Scientist: The target is an endonuclease from Gammaproteobacteria, possibly a single domain of it, and the binder is a nanobody, numbered sequentially rather than by an antibody scheme.

Target sequence: MFIKDIDFQVSFSDFSEKHYKKRFQKKYTKEWAITEKAIIESLKRVYRLKDTDRLDCIKFCEPYGLFKFDFAVAGTQKSPKKSGNRIILFLDNEKENIDVLLIYHKDDLEKRRSETEAWKYLIKNNFPTIWKNIFNSHDNP

Starting nanobody: DVQLQESGGGLVQAGGSLRLSCAASGSSATIYSAGWWRQAPGKEREFVARIYFIGVTELADSVKGRFTISIDSAENTLALQMNRLKPEDTAVYYCFARGRRDYWGQGTQVTVSS

Predicted starting complex, target first:
Amino acid sequence: MFIKDIDFQVSFSDFSEKHYKKRFQKKYTKEWAITEKAIIESLKRVYRLKDTDRLDCIKFCEPYGLFKFDFAVAGTQKSPKKSGNRIILFLDNEKENIDVLLIYHKDDLEKRRSETEAWKYLIKNNFPTIWKNIFNSHDNP
Amino acid sequence: DVQLQESGGGLVQAGGSLRLSCAASGSSATIYSAGWWRQAPGKEREFVARIYFIGVTELADSVKGRFTISIDSAENTLALQMNRLKPEDTAVYYCFARGRRDYWGQGTQVTVSS
Repeated sequence: MFIKDIDFQVSFSDFSEKHYKKRFQKKYTKEWAITEKAIIESLKRVYRLKDTDRLDCIKFCEPYGLFKFDFAVAGTQKSPKKSGNRIILFLDNEKENIDVLLIYHKDDLEKRRSETEAWKYLIKNNFPTIWKNIFNSHDNP
Repeated sequence: DVQLQESGGGLVQAGGSLRLSCAASGSSATIYSAGWWRQAPGKEREFVARIYFIGVTELADSVKGRFTISIDSAENTLALQMNRLKPEDTAVYYCFARGRRDYWGQGTQVTVSS
């Protein structure tokens, strides 16, 4: 049996806690607790997301991965993909951990940059070790 | 611990196809990737294909467009579909799995005649 059901340990970085407390918690005071629980349950079973359009691989460098994950806030009428809500997460296959690094709406990032340039800037500056492990690694087959 | 058993090797003419399978048995060790390596006589073992269970796949340049790696969901086996085979694909093909430890199969012979 190659694939087993594995529960990843999901945590939110201090940076992501600060951002979503100020933006999502205040904007969605009633709905965020349920939404956060749904995010954790989805990411706990992250291997089940591989066949969905909710999870996109940005860069994989064994045993690490950087992924973009789409989510909808509970009670809204938008699908995860159409919501504009994004998570950037770091996945560690060896430790079976997921760290939520950024939580944002695509329109809330810096206007002078594309969405991709903006979140890359945030990751490079706030998570330099993760940036180095993902983008400066020489991981090969 | 985990034991890997390859099947599907054999003799095939150039241009033909083969499908290799690998079954994993044993204790419940966590595996996060699996793949195929090959070794031709007198050569070093070389990477062929890998799948990470999060869904990312990698193929050696020499087999891109001809080989496909997958997990068979119904049988929970690793598969390597090999199409448009060439004599230079002749080798022993080894199943490989990685978790906290690396696991290797015993190998299966693939021979491509001209």

Where do they meet?

Colleague: All the structures and binding effects here are computed, not measured. The site includes the target's N-terminal M1, F2 and I3, which lie against the nanobody framework, and a largely hydrophobic patch of V46, Y47, C57, F60, F67 and L91, which meets CDR2. Target loops add the acidic E62, E94 and E96, and the tail ends in D139, N140 and P141.

Scientist: What happens with Y52→N and I54→L together in CDR2?

Colleague: The pair is predicted to be harmless but no improvement, so the start remains the working design. Binder N52 keeps tyrosine's contact with target F60 but loses its packing and hydrogen bond with target E62, which bonds to binder S33 instead. L54 still touches target V46 and F67, exchanging Y47, F60 and L91 for K50. Binder F53 also changes partners, and some hydrogen bonds to the target's N-terminus disappear. Gains may be offsetting losses.

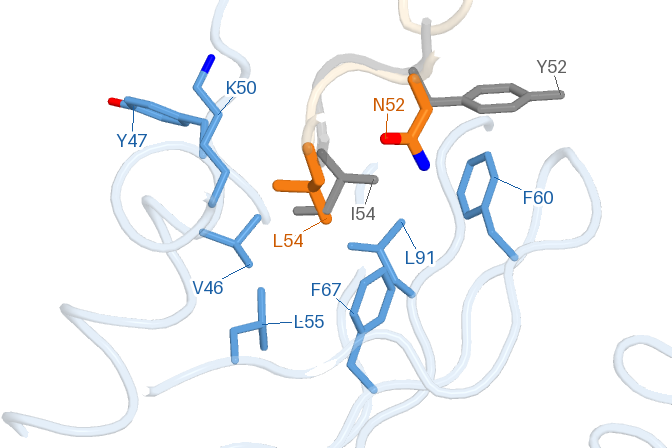
Binder edits Y52→N and I54→L, with old side chains in gray, new ones in orange, and target residues including V46, F60 and F67 in blue. Throughout, dashed lines are the polar contacts of just the one model drawn; only those that persist from model to model count as bonds in the text.

Scientist: And E58→K, also in CDR2?

Colleague: That is computed to be favorable, and K58 joins the working design. The glutamate had no steady partner, whereas lysine forms a salt bridge with D139 in the target's tail. Putting a positive charge near that acid probably outweighs the packing lost between binder Y32 and target P63, and between binder I54 and target F60.

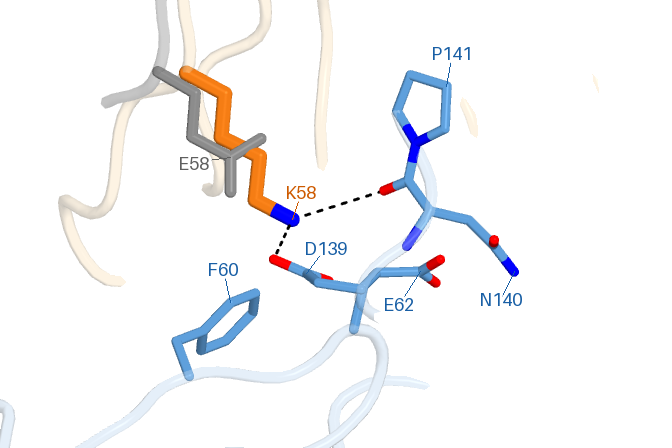
Binder E58→K with target F60, E62, D139, N140 and P141.

Scientist: How does Y32→Q in CDR1 fare?

Colleague: It is predicted to be very harmful, so Y32 stays. In the working design, the tyrosine hydrogen-bonds to target E62 and lies against E62, N93 and E94. Glutamine reaches only N93, touching it and bonding to its backbone. Despite some new contacts elsewhere, binder F53 loses target F2, and binder I54 loses target Y47 and L91. The broad ring may both span these loops and help seat CDR2.

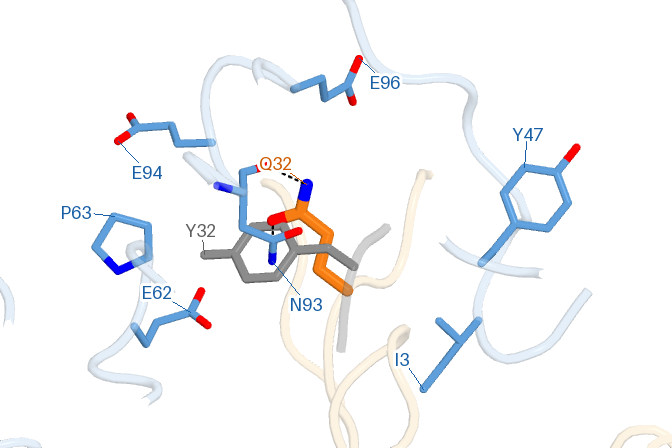
Binder Y32→Q among target residues including E62, N93 and E94.

Scientist: What about I54→K combined with R98→N in CDR3?

Colleague: This variant is computed to be strongly unfavorable and is dropped. Binder I54 had nestled among target V46, Y47, F67 and L91, while binder R98 formed a salt bridge with target E62. The variant cannot be placed reliably on the target, so its contacts are unknown. Burying a charge and removing a salt bridge could each be costly, but their effects cannot be separated here.

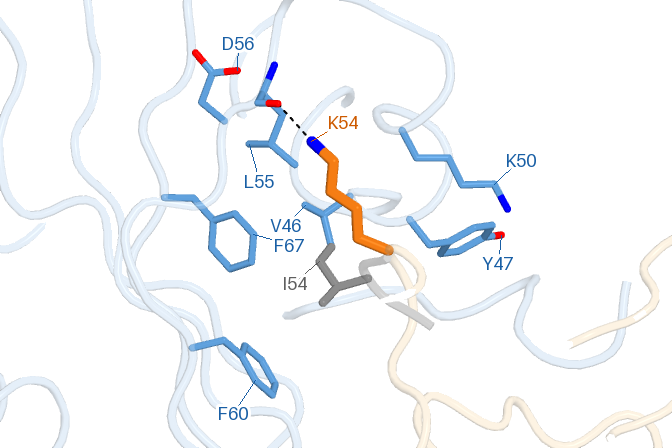
Binder I54→K with target residues including V46, Y47 and F67.

Scientist: What does R50→N do in CDR2?

Colleague: It is predicted to be harmful, and arginine is retained. Binder R50 hydrogen-bonds to the backbone of P141, the target's last residue. Asparagine makes no lasting contact, presumably because it is too short.

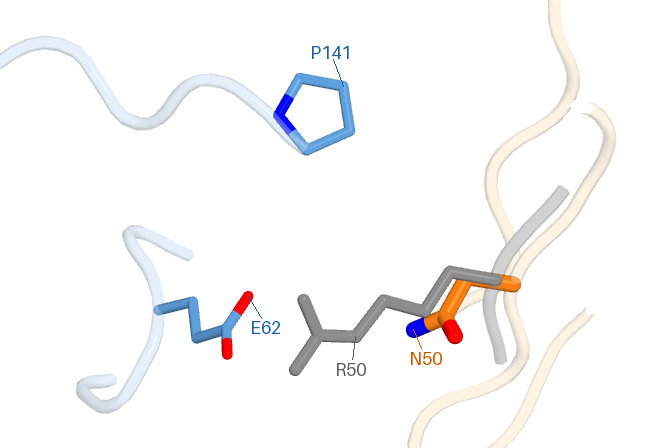
Binder R50→N with target E62 and P141.

Scientist: And R50→H?

Colleague: Histidine is computed to be strongly unfavorable, so R50 stays again. The ring rests against target P141 but does not make the hydrogen bond. Both replacements suggest that arginine's long, positively charged side chain suits this spot, though the contacts don't explain why histidine does worse than asparagine.

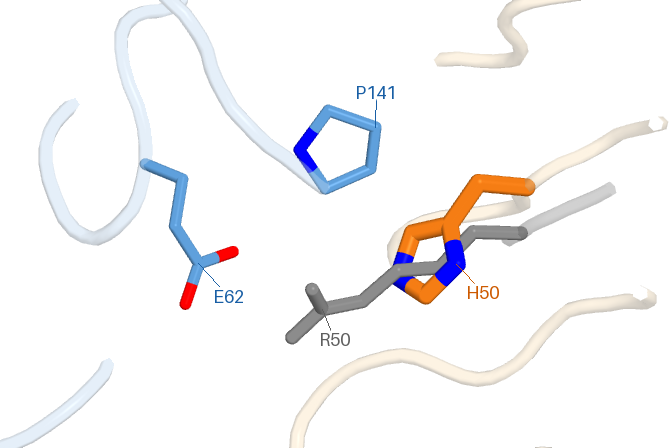
Binder R50→H with target E62 and P141.

Scientist: How about F53→L, further along CDR2?

Colleague: The edit is predicted to be harmful and is not kept. Binder F53 touches target F2, I3 and Y47, linking the N-terminus to the hydrophobic patch. Leucine retains only Y47. It is still hydrophobic, but apparently lacks the surface to cover both regions.

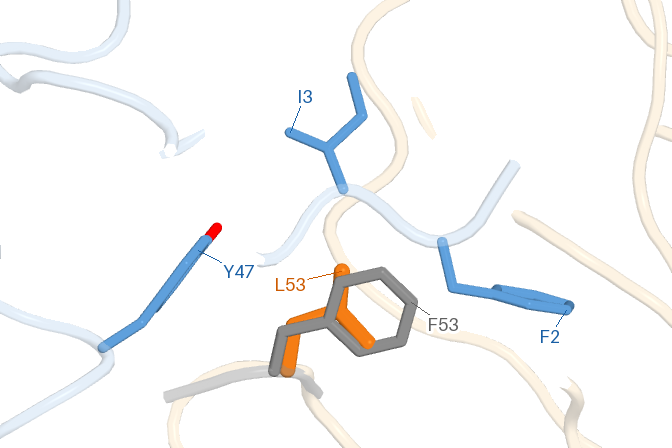
Binder F53→L with target F2, I3 and Y47.

Scientist: What comes of I54→F next door?

Colleague: It is computed to be highly unfavorable, leaving I54 in place. Isoleucine fits against target V46, Y47, F67 and L91, while phenylalanine yields no trustworthy arrangement of the complex. The rigid ring may be too bulky, though there are no contacts to confirm that.

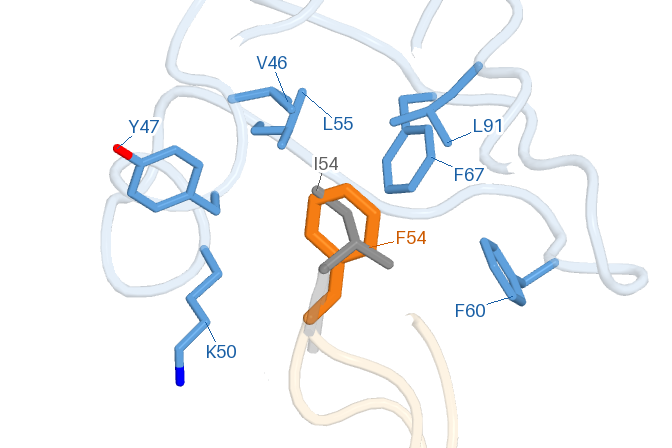
Binder I54→F with target residues including V46, Y47, F67 and L91.

Scientist: Suppose CDR2 takes F53→M and K58→H together.

Colleague: That combination is predicted to be very harmful, and neither edit is carried forward. Binder M53 keeps target F2 and Y47 but misses I3. H58, shorter than lysine and mostly uncharged, loses the salt bridge to target D139. Binder Y32 also loses its hydrogen bond to target E62. New contacts from binder S28 and R50 seem not to compensate, and neither edit can be blamed alone.

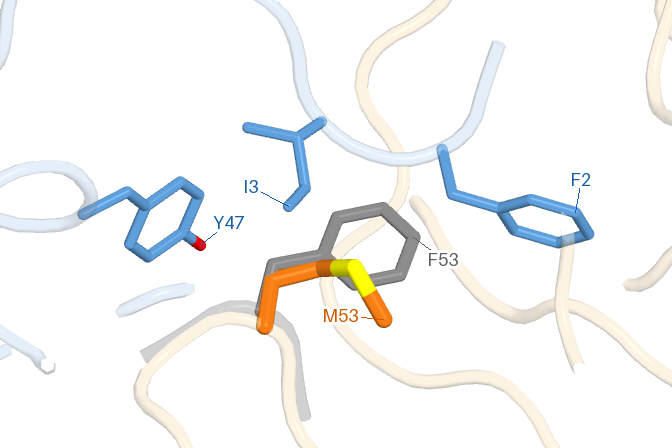
Binder F53→M with target F2, I3 and Y47.

Scientist: What about T30→S with Y32→E in CDR1?

Colleague: The pair is computed to be strongly unfavorable and is set aside. Binder T30 only grazed target I6 and E96, and S30 has no steady partner here. E32 gives up tyrosine's packing and hydrogen bond and places a negative charge close to target E62. Other losses include binder R98's salt bridge to that same glutamate. Repulsion and the missing ring are plausible causes, although the two edits are not tested apart.

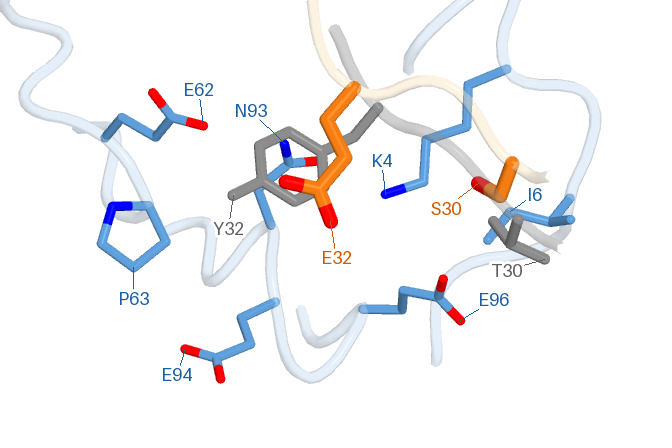
Binder T30→S and Y32→E with target residues including I6, E62, N93 and E96.

Scientist: How does V56→L in CDR2 compare?

Colleague: It is computed to be neutral, so the working design keeps valine. Either side chain lies against target C57 and F60, suggesting room for a slightly larger aliphatic group. Elsewhere, binder R100 gains a hydrogen bond to the backbone of target E94, while binder I54 loses touch with target L91.

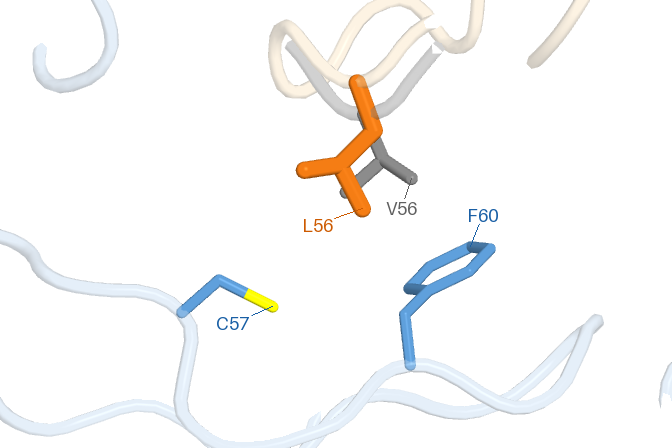
Binder V56→L with target C57 and F60.

Scientist: And T30→S paired with V56→I?

Colleague: Together they are predicted to be helpful, and both enter the working design. Binder S30 now hydrogen-bonds to target E96, which threonine only brushed. Binder I56 stays against target F60 but leaves C57. The hydrogen bond could explain the gain, but serine did not form it alongside E32, so it seems to depend on its surroundings. The credit belongs to the pair.

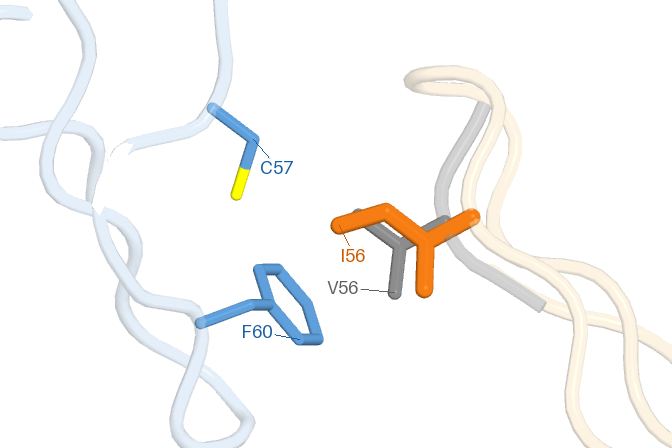
Binder V56→I with target C57 and F60.

Scientist: What does I54→L do by itself on this working design?

Colleague: Here it is predicted to be very harmful, and isoleucine stays. Leucine keeps target Y47 and F67 but trades V46 and L91 for K50. Binder A24 lets go of target M1, and binder Y32 moves its hydrogen bond from target E62 to E94. Different branching may shift how the nanobody sits. Yet leucine was tolerated alongside Y52→N in the starting design, so its cost appears to depend on the rest of the sequence.

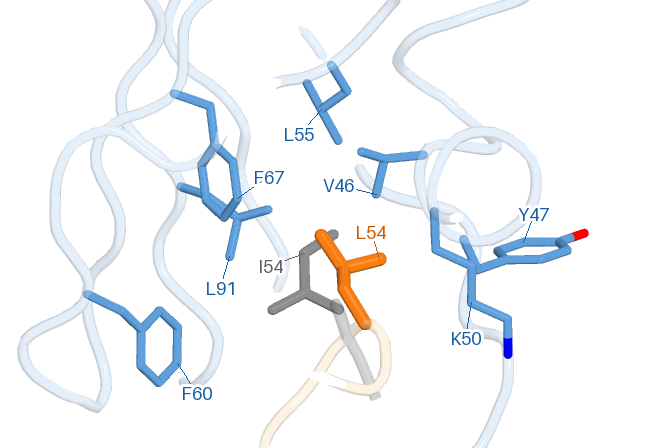
Binder I54→L with target residues including V46, Y47, K50, F67 and L91.

Scientist: What about A97→P in CDR3?

Colleague: Proline is computed to be highly unfavorable and is not adopted. It makes fuller contact with target F2, which alanine hardly reached. However, binder L4 loses F2, binder Y32 loses its hydrogen bond to target E62, and binder I54 loses target L91. Proline restricts the backbone and lacks an amide hydrogen, so it may distort the support for these contacts.

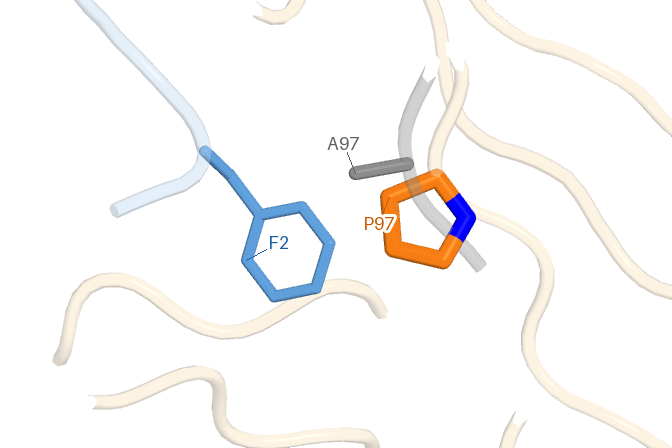
Binder A97→P with target F2.

Scientist: And S28→W in CDR1?

Colleague: That edit is predicted to be harmful, so serine remains. Binder S28 skims target K4, whereas tryptophan leans on target M1. Meanwhile, binder A24 loses its packing and backbone hydrogen bond with M1, and binder N76 loses its bond to the backbone of target I3. The large ring seems to draw the N-terminus away from the framework.

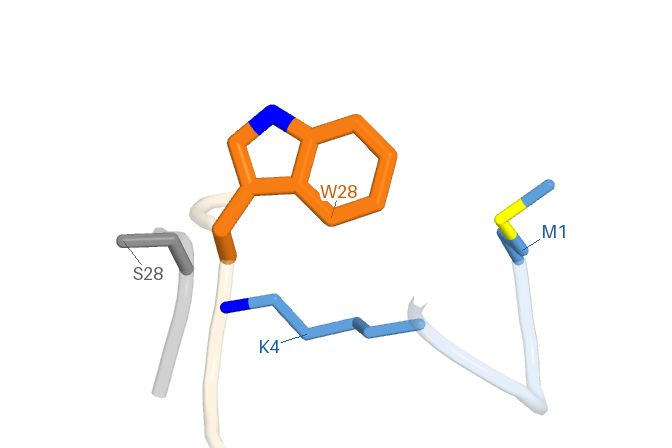
Binder S28→W with target M1 and K4.

Scientist: How does I54→Y in CDR2 turn out?

Colleague: It is computed to be strongly unfavorable and is discarded. Tyrosine touches target F60 and F67, giving up isoleucine's contacts with V46, Y47 and L91. Binder F53 shifts from target F2 toward F8 and V46, and binder A24 parts from target M1. As with phenylalanine, an aromatic ring probably fits this space poorly.

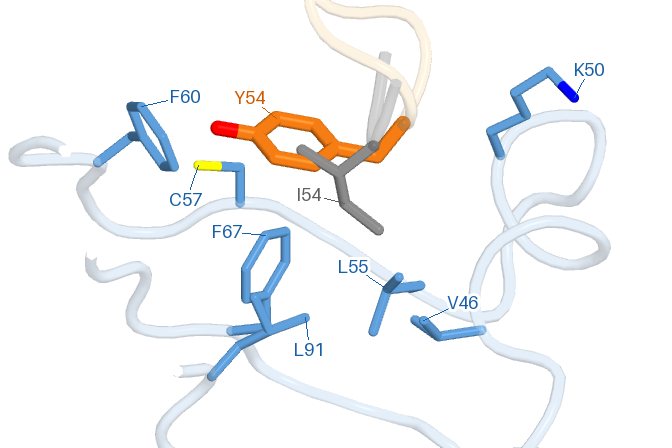
Binder I54→Y with target residues including V46, F60, F67 and L91.

Scientist: Which design is best overall?

Colleague: The one carrying T30→S, V56→I and E58→K. It is computed to be far more favorable than the start, with moderate confidence in the predicted interface.

Final nanobody: DVQLQESGGGLVQAGGSLRLSCAASGSSASIYSAGWWRQAPGKEREFVARIYFIGITKLADSVKGRFTISIDSAENTLALQMNRLKPEDTAVYYCFARGRRDYWGQGTQVTVSS

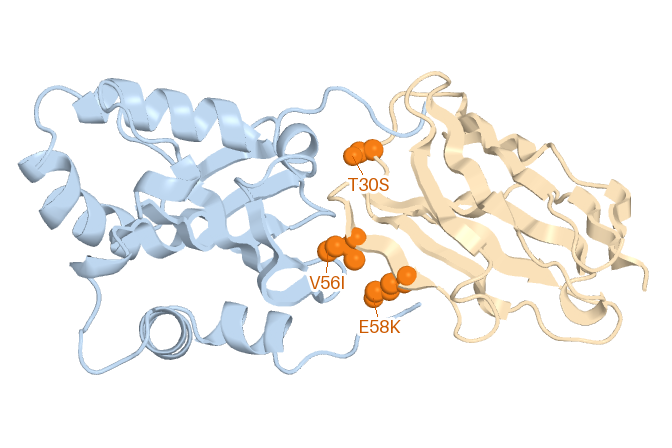
The whole final complex, with the target in pale blue, the binder in pale orange, and the side chains that differ from the start as orange spheres.

Scientist: So what does this target want from a binder?

Colleague: The predictions favor a closely fitted hydrophobic center. On the binder, that means isoleucine at 54, phenylalanine at 53 to link the target's N-terminus with its Y47, and an aliphatic side chain at 56, where there is more latitude. Around that center, they favor positive charges and hydrogen-bond donors: binder K58 for target D139, binder R50 for target P141, and binder Y32 for target E62 and the neighboring loop. Binder Y52 and R98 also engage E62, though neither is changed alone, and binder S30, facing target E96, is favored together with I56.

They argue against removing the ring at binder 32 or putting an acid there, shortening R50, and placing aromatic or probably charged residues at 54, where even leucine is risky. They also disfavor proline at 97 and tryptophan at 28, each of which gains a contact with the target's N-terminus while the framework loses some of its own.